# A helical minibinder against a putative 6-phosphogluconolactonase domain

An arginine stands out at this binding site, a long, charged side chain on a surface otherwise made mostly of aliphatic residues, threonines and glycines. The target is a putative 6-phosphogluconolactonase domain protein from Oxalobacteraceae, and the binder is a 63-residue miniprotein that lays two helices against its strands and an adjoining loop.

Target sequence: MKSLYLRPIVAAACALSLAACGGGSGNLYLGGAITGLAKTGLILSNGASTVTVSSGATTFVFNDLIGSDATYNVQVQQQPTGAKCTVTNGQGKANNFNVNTVIVSCLTDQYTLGGTITGLTTNGLILVNGADATSPPANATNFTFGGTVGDGSAYTVTVLHQPDGQTCSIANGVGRLGSANVNNLQVSCTTP

Starting binder sequence: SDKEKLKKKIIMMMMALILMMQALIKLMKSDDGNEEKKEVIMEQMIELAKKIMKAMRKLMKSQ

In silico complex, binder last:
């Protein structure tokens, strides 16, 4: 009796396992572009296949190839910490071509930056944080920058322009934003 | 115009960069070991400098 159960089954199992590990009929790359990924922990999936995407990557490619007529459905399996990614053009069919049309768009979680103002009685105060500026009017008691600040981002708030006849200073103006709005900046204005 | 708004934005960013430099120098002179604040300011200065260069390249292309 020439049974395939002992030796040729092991050889056939290895051959079948190699074919399954190699994706069987797969010969096409599946990937695309990434925008805005500044955080770690992004994992994309296509069925059972996954790829971990490094912070700062602008492209991705799955290690597993797909078949020439394969249906694909690229999804976010795990969001990065402190950001959110979405997939555009993630679902489709290869149609005998490598797929590079998937778009992953990421946005770092955004929070507000602001605080309190004491003693401001005149106009002309301009506060800046990098490229963001705000000009609280006379008698304002609080301020919030019109722009937002990303999770984990540094901020340095300075007085670009003093209000008329007054001098303002800032406490808590230097720091790093956590996972929450910042409202503890303190602007104090005096008349010399 | 959009070109004049971009020029004003670049000037504001350059002035903000100078103010951050002054704050950093003040911390360095104080010898208080405030390394976290120094690192924060330096990081933001680098990011602002990148934004300034990008905006200047955009301005040059629009001329």
């Amino acid at each position: 009796m020439k049974s395939l159960y002992l030796r040729p089954i092991v050889a056939a199992a290895c051959a079948l396992s190699l074919a399954a590990c190699g994706g069987g009929s797969g010969n096409l790359y599946l990937g695309g572009a990434i925008t805005g990924l500044a955080k770690t922990g992004l994992i994309l999936s296509n069925g059972a296949s996954t790829v971990t995407v490094s912070s700062g990557a602008t492209t991705f490619v799955f290690n597993d190839l797909i078949g020439s007529d394969a249906t694909y459905n690229v999804q976010v399996q795990q969001q990065p910490t402190g950001a959110k990614c979405t997939v555009t053009n993630g679902q489709g069919k290869a149609n005998n071509f490598n797929v590079n049309t998937v778009i992953v768009s990421c946005l770092t979680d955004q929070y507000t930056l602001g605080g309190t103002i004491t003693g401001l009685t005149t106009n002309g105060l301009i506060l800046v944080n990098g490229a963001d500026a705000t000009s609280p009017p006379a008698n304002a008691t609080n301020f919030t920058f019109g722009g937002t600040v990303g999770d984990g981002s540094a901020y340095t708030v300075t007085v670009l322009h003093q209000p008329d006849g007054q001098t303002c200073s800032i406490a808590n103006g230097v720091g790093r934003l956590g996972s929450a709005n910042v409202n503890n900046l303190q602007v104090s204005c005096t008349t010399p | 115009s959009d070109k004049e708004k971009l020029k004003k934005k670049i000037i504001m960013m350059m002035m903000a960069l100078i103010l951050m430099m002054q704050a950093l120098i003040k911390l360095m002179k104080s010898d208080d070991g405030n390394e976290e604040k120094k690192e924060v300011i330096m990081e933001q200065m680098i990011e602002l400098a990148k934004k300034i260069m990008k905006a200047m390249r955009k301005l040059m292309k629009s001329q």

All structures and binding effects described here come from computation, not experiment.

In the starting model, helix 1 of the binder runs from the target's loop residue Ala131 across Val128, Leu160, Thr158 and Thr156. Helix 2 covers target Ala154 through Thr156 and Val174, and pairs a glutamate with the arginine, Arg176. Each candidate is made from and compared with the baseline, meaning the best design up to that point. Changes are always to the binder.

## Helix 2 against target Val174

The first candidate, I41L, alters binder Ile41, which rests against target Val174. The predicted effect is strongly negative. No reliable bound arrangement emerges, so there are no new contacts to examine. Leucine matches isoleucine in size but branches one carbon farther out, which suggests that shape matters here.

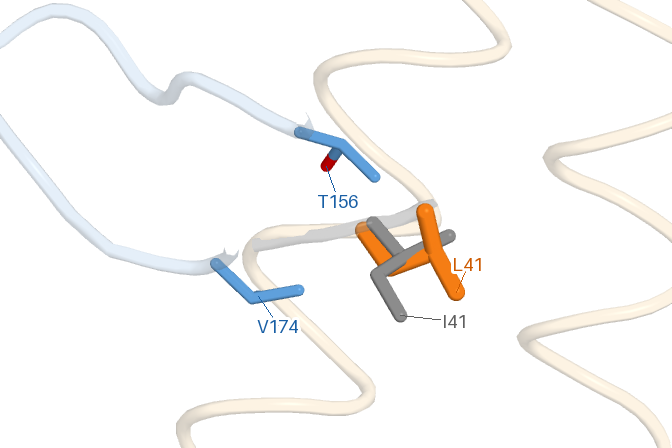
I41L overlaid on the baseline pose, with the old side chain in gray, the new one in orange, and target Thr156 and Val174 in blue. Throughout, dashed lines are the polar contacts of just the one model drawn; the discussion ignores those that don't recur across predictions.

I41A cuts the same isoleucine back to a methyl group opposite target Val174. The modelled interaction gets much weaker, and the binder's placement becomes uncertain. Alanine suits a helix well, so the likelier cause is the loss of nonpolar surface that reaches the valine.

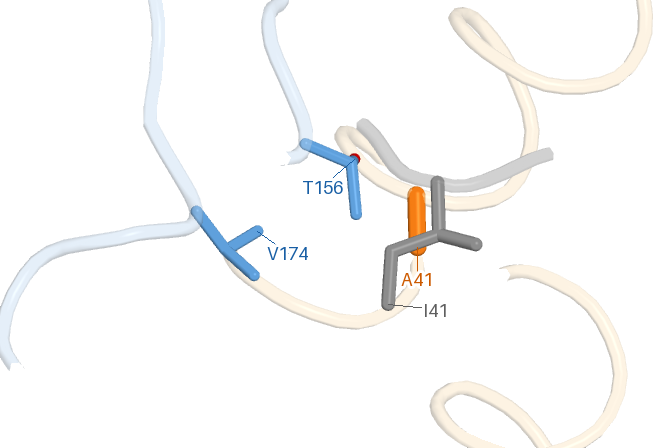
I41A beside target Thr156 and Val174.

V40F puts an aromatic ring in place of binder Val40, which sits against target Ala154, Val174 and Gly175. This change is expected to hurt badly, and it yields no dependable model of the complex. Alanine and glycine let a helix come close to the target's backbone, probably too close to leave room for a ring.

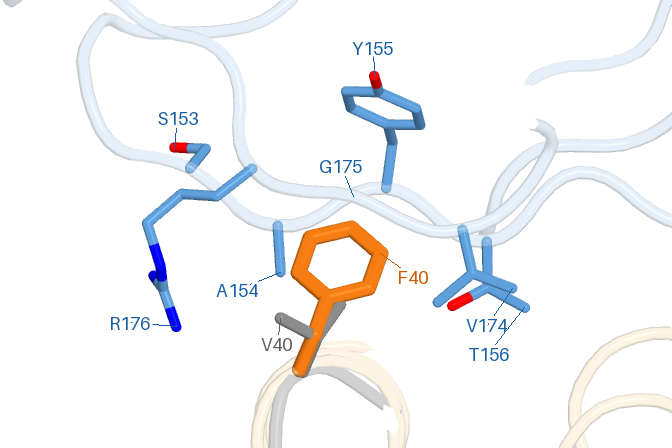
V40F superimposed on the baseline pose, near target Ala154, Val174, Gly175 and Arg176.

With I41W, the largest side chain replaces the binder isoleucine that meets target Val174. The predicted effect is negative by a wide margin, with no trustworthy docking. The indole may simply be too bulky. Together with the leucine and alanine results, this points to a preference for isoleucine's particular shape.

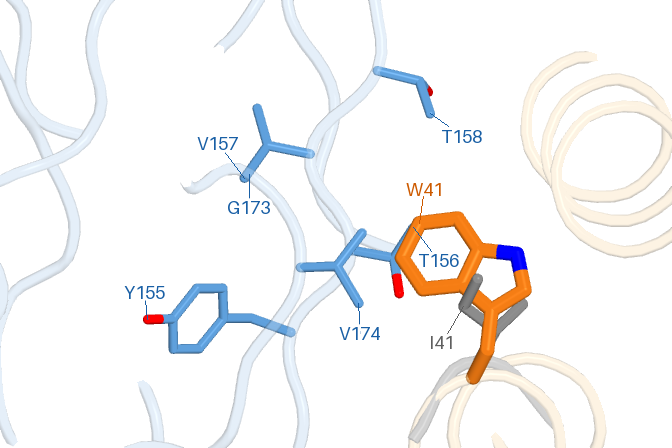
I41W placed on the baseline pose, with target Thr156, Thr158 and Val174 among the residues shown.

V40N brings a small polar amide to the binder valine's place against target Ala154, Val174 and Gly175. The modelled interaction becomes far weaker, and the binder finds no convincing position. Burying an amide on this largely nonpolar patch would probably cost hydrogen bonds to water without replacing them. The starting design remains the baseline.

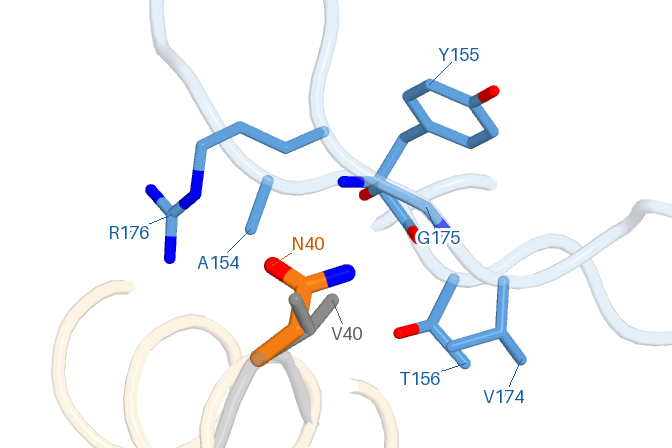
V40N overlaid on the baseline pose, facing target Ala154, Val174 and Gly175.

## The strand surface around target Thr158 and Val174

A23V enlarges binder Ala23, a helix 1 residue with no consistent target contact. The predicted effect is strongly positive. Val23 only grazes target Thr158 and Val174. Elsewhere, binder Ala16 comes to rest on target Val128, while binder Leu48 loses touch with target Ala131.

Such light contact does not readily explain so large a gain. Valine may fill a gap at the edge of the interface or adjust how the two helices sit on the strands. A23V is carried forward into the baseline.

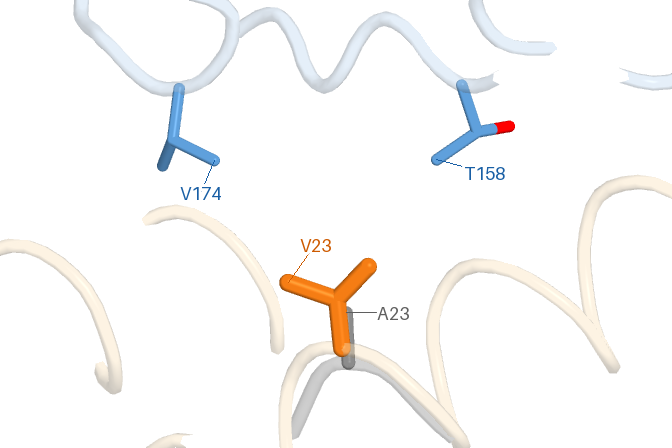
A23V with target Thr158 and Val174.

On this baseline, V40I adds one carbon to the binder valine lying on target Ala154, Val174 and Gly175. The modelled interaction is essentially unchanged. Isoleucine touches the same residues, so the patch seems to accept a little extra size when the side chain stays nonpolar and branched near the backbone. Val40 is retained.

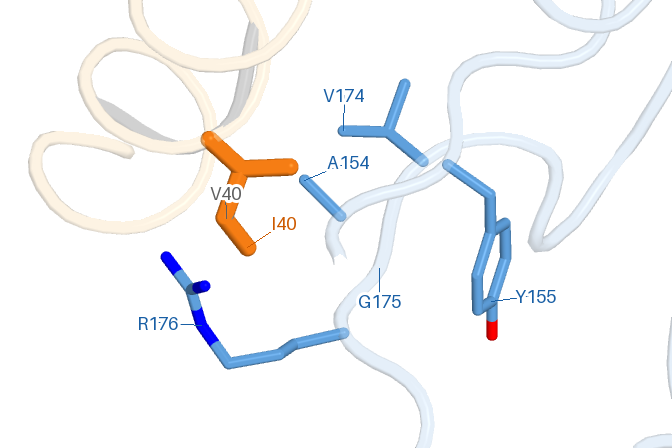
V40I against target Ala154, Val174 and Gly175.

L19D introduces a short acid at binder Leu19, which lies across target Thr158 and Leu160. It is expected to hurt greatly. Asp19 still touches Thr158 and forms a hydrogen bond with it, but no longer reaches Leu160, while binder Met12 picks up target Val128. The new hydrogen bond probably cannot repay the lost nonpolar contact and the cost of partly burying a charge.

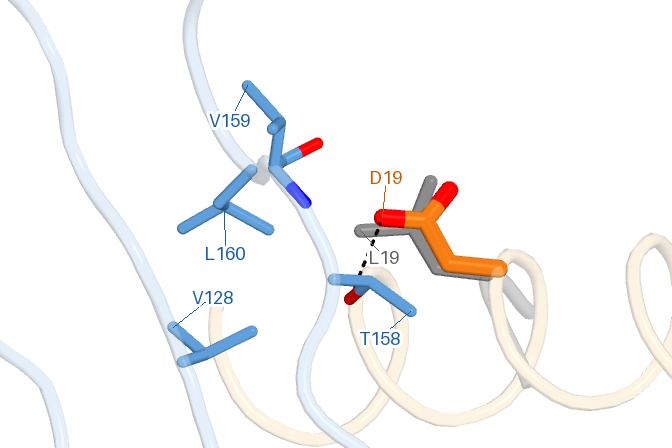
L19D near target Val128, Thr158, Val159 and Leu160.

V40Y offers target Ala154, Val174 and Gly175 a phenol ring in place of the binder's valine. The modelled interaction gets far weaker, leaving no credible bound structure. Tyrosine thus behaves as phenylalanine does, which supports the inference that position 40 has too little room for an aromatic group.

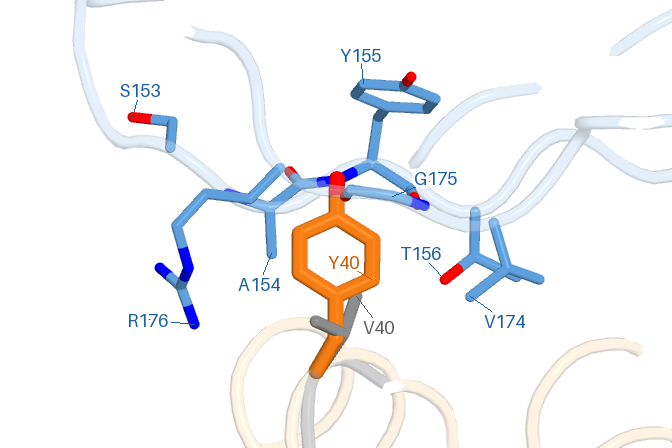
V40Y superimposed on the baseline pose, near target Ala154, Val174, Gly175 and Arg176.

In L19K, a long, positively charged side chain replaces the binder leucine spanning target Thr158 and Leu160. The predicted effect is about neutral. Lys19 keeps both contacts, and binder Leu48 regains target Ala131. Unlike aspartate, lysine has a hydrocarbon stem that can plausibly stand in for leucine while its charge stays in water. The baseline keeps Leu19.

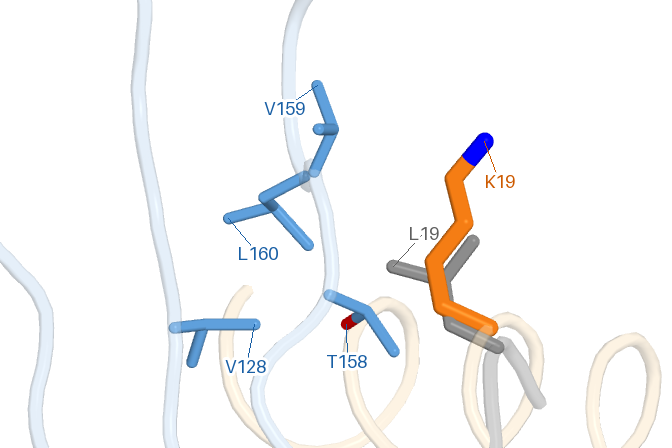
L19K alongside target Val128, Thr158, Val159 and Leu160.

## The flanks at target Ala131 and Arg176

M12N shortens binder Met12, which in the baseline touches target Ala131 and Ala133, and makes it polar. This candidate is expected to hurt. Asn12 leaves both alanines and meets target Leu160 instead. Binder Val40 gains contact with target Arg176, and binder Leu48 with target Ala131, but these apparently do not make up for methionine's flexible, nonpolar cover over the alanines.

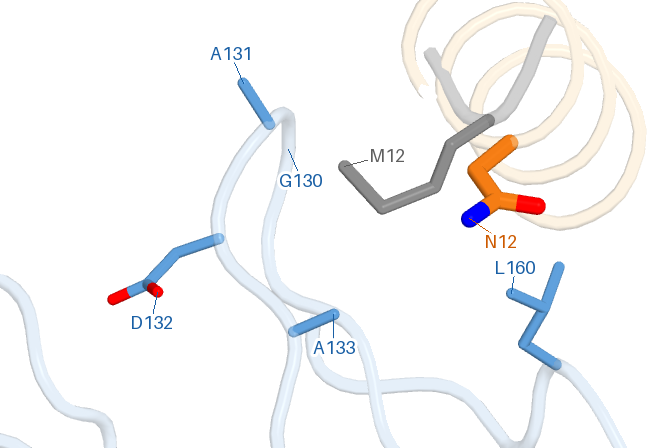
M12N with target Ala131, Asp132, Ala133 and Leu160.

Binder Glu43 forms the salt bridge to target Arg176, and E43D keeps its charge on a side chain one carbon shorter. The predicted effect is strongly negative. Asp43 still makes the salt bridge, so the contacts do not explain the result. A more strained reach to the arginine is one possibility, and aspartate's poorer fit in a helix is another. Glu43 stays.

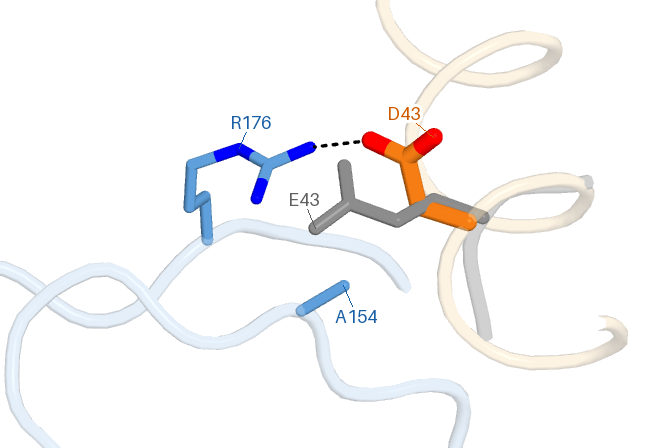
E43D next to target Ala154 and Arg176.

## The polar contacts at target Thr156

Q44N shortens binder Gln44, which lies against target Ala154, Tyr155 and Thr156 and forms hydrogen bonds to Asn129 and to both the side chain and backbone of Thr156. The modelled interaction stays about as strong. Asn44 keeps the packing and the bonds to Thr156, loses Asn129, and adds hydrogen bonds to the backbone of Ala154 and Tyr155. One polar network seems to be traded for another of similar worth, and the change is not kept.

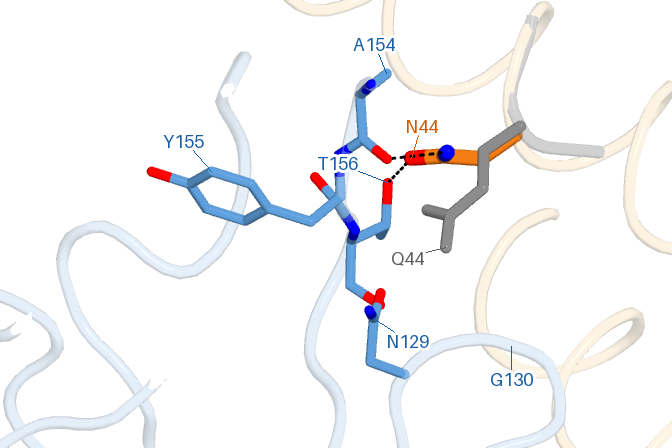
Q44N among target Asn129, Ala154, Tyr155 and Thr156.

Q44S puts a small hydroxyl side chain in place of that same glutamine, with its links to target Asn129 and Ala154 through Thr156. The change is expected to help. Ser44 makes only a hydrogen bond to Thr156, and binder Glu43 now also leans on target Ala154.

The gain comes despite lost contacts. Serine may let helix 2 settle more comfortably, or it may satisfy the threonine without the cost of burying an amide, which both glutamine and asparagine carry. Q44S joins A23V in the baseline.

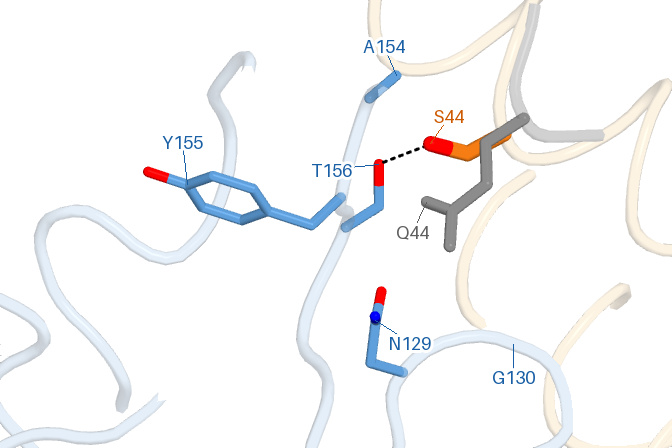
Q44S among target Asn129, Ala154, Tyr155 and Thr156.

## The perimeter at target Gly130, Arg176 and Leu160

L48R places a long, charged side chain at binder Leu48, which rests on Gly130 in the target's loop. The modelled interaction gets much weaker, and the binder can no longer be placed reliably. Contact with glycine means lying close to the target's backbone, where a bulky guanidinium group would probably be hard to fit or keep hydrated.

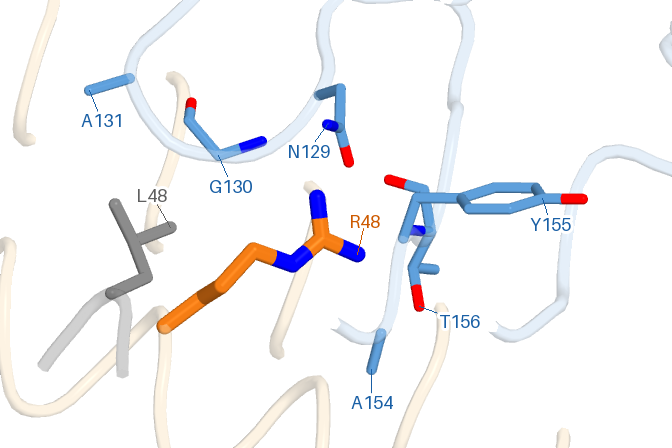
L48R overlaid on the baseline pose, near target Asn129, Gly130 and Ala131.

E43S removes the charge from binder Glu43, which now touches target Ala154 as well as pairing with Arg176. The predicted effect is negative. Ser43 forms a hydrogen bond to the arginine, but the salt bridge and the alanine contact are gone, which likely accounts for the loss. Since aspartate also falls short of its own baseline, glutamate's length appears to matter along with its charge.

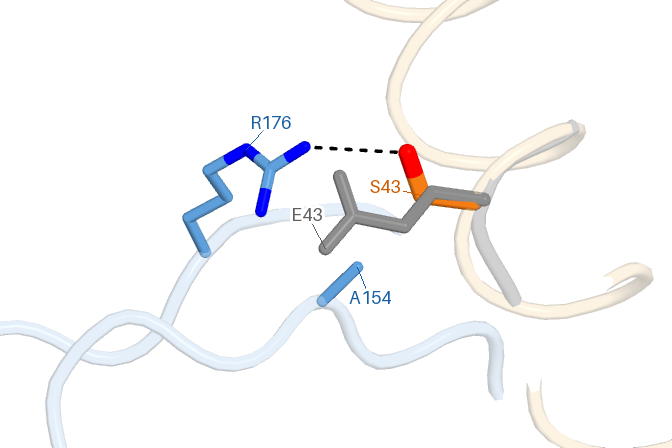
E43S next to target Ala154 and Arg176.

L19F sets an aromatic ring where the binder's leucine meets target Thr158 and Leu160. This is expected to hurt severely, and no well-defined complex results. Leucine and lysine both offer an aliphatic chain long enough to reach Leu160, whereas a broad, rigid ring may be unable to fit between helix and strand. Leu19 is retained.

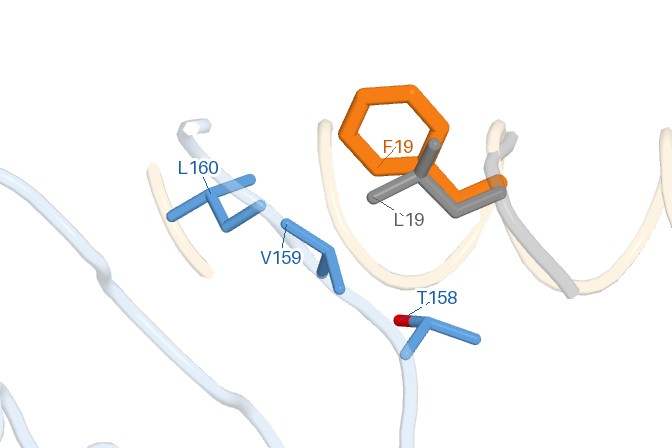
L19F with target Thr158, Val159 and Leu160.

## The whole interface

The best design overall is A23V+Q44S. Its modelled interaction is much stronger than that of the starting design, and its interface is predicted with confidence.

Final binder sequence: SDKEKLKKKIIMMMMALILMMQVLIKLMKSDDGNEEKKEVIMESMIELAKKIMKAMRKLMKSQ

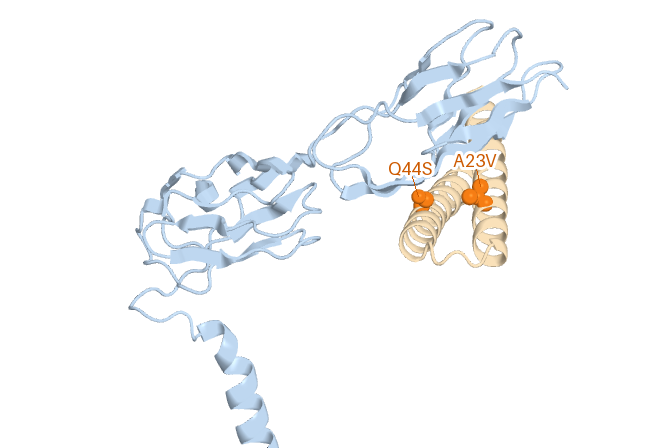
The final complex, with the target in pale blue, the binder in pale orange and the A23V+Q44S side chains as orange spheres.

The predictions favor closely fitted aliphatic side chains over the target's strands. Around target Val174, that means isoleucine at binder position 41 and valine or isoleucine at 40. Valine is strongly preferred to alanine at 23, although it touches the target only lightly. Position 19 suits leucine across target Thr158 and Leu160, with lysine about equal. Near the target's loop, methionine at 12 and leucine at 48 are preferred to the polar replacements tried. Binder Lys9, Met13, Met15, Ala16, Met20 and Lys37 also contact the target, but their preferences are untested.

Among polar contacts, the predictions favor glutamate at binder position 43 for target Arg176 and serine at 44 for target Thr156. They disfavor aromatic rings at 19, 40 and 41, short polar or acidic residues at 12, 19 and 40, arginine at 48, and shorter side chains at 41 and 43. Even conservative swaps deserve caution, since I41L and E43D are both expected to weaken binding greatly.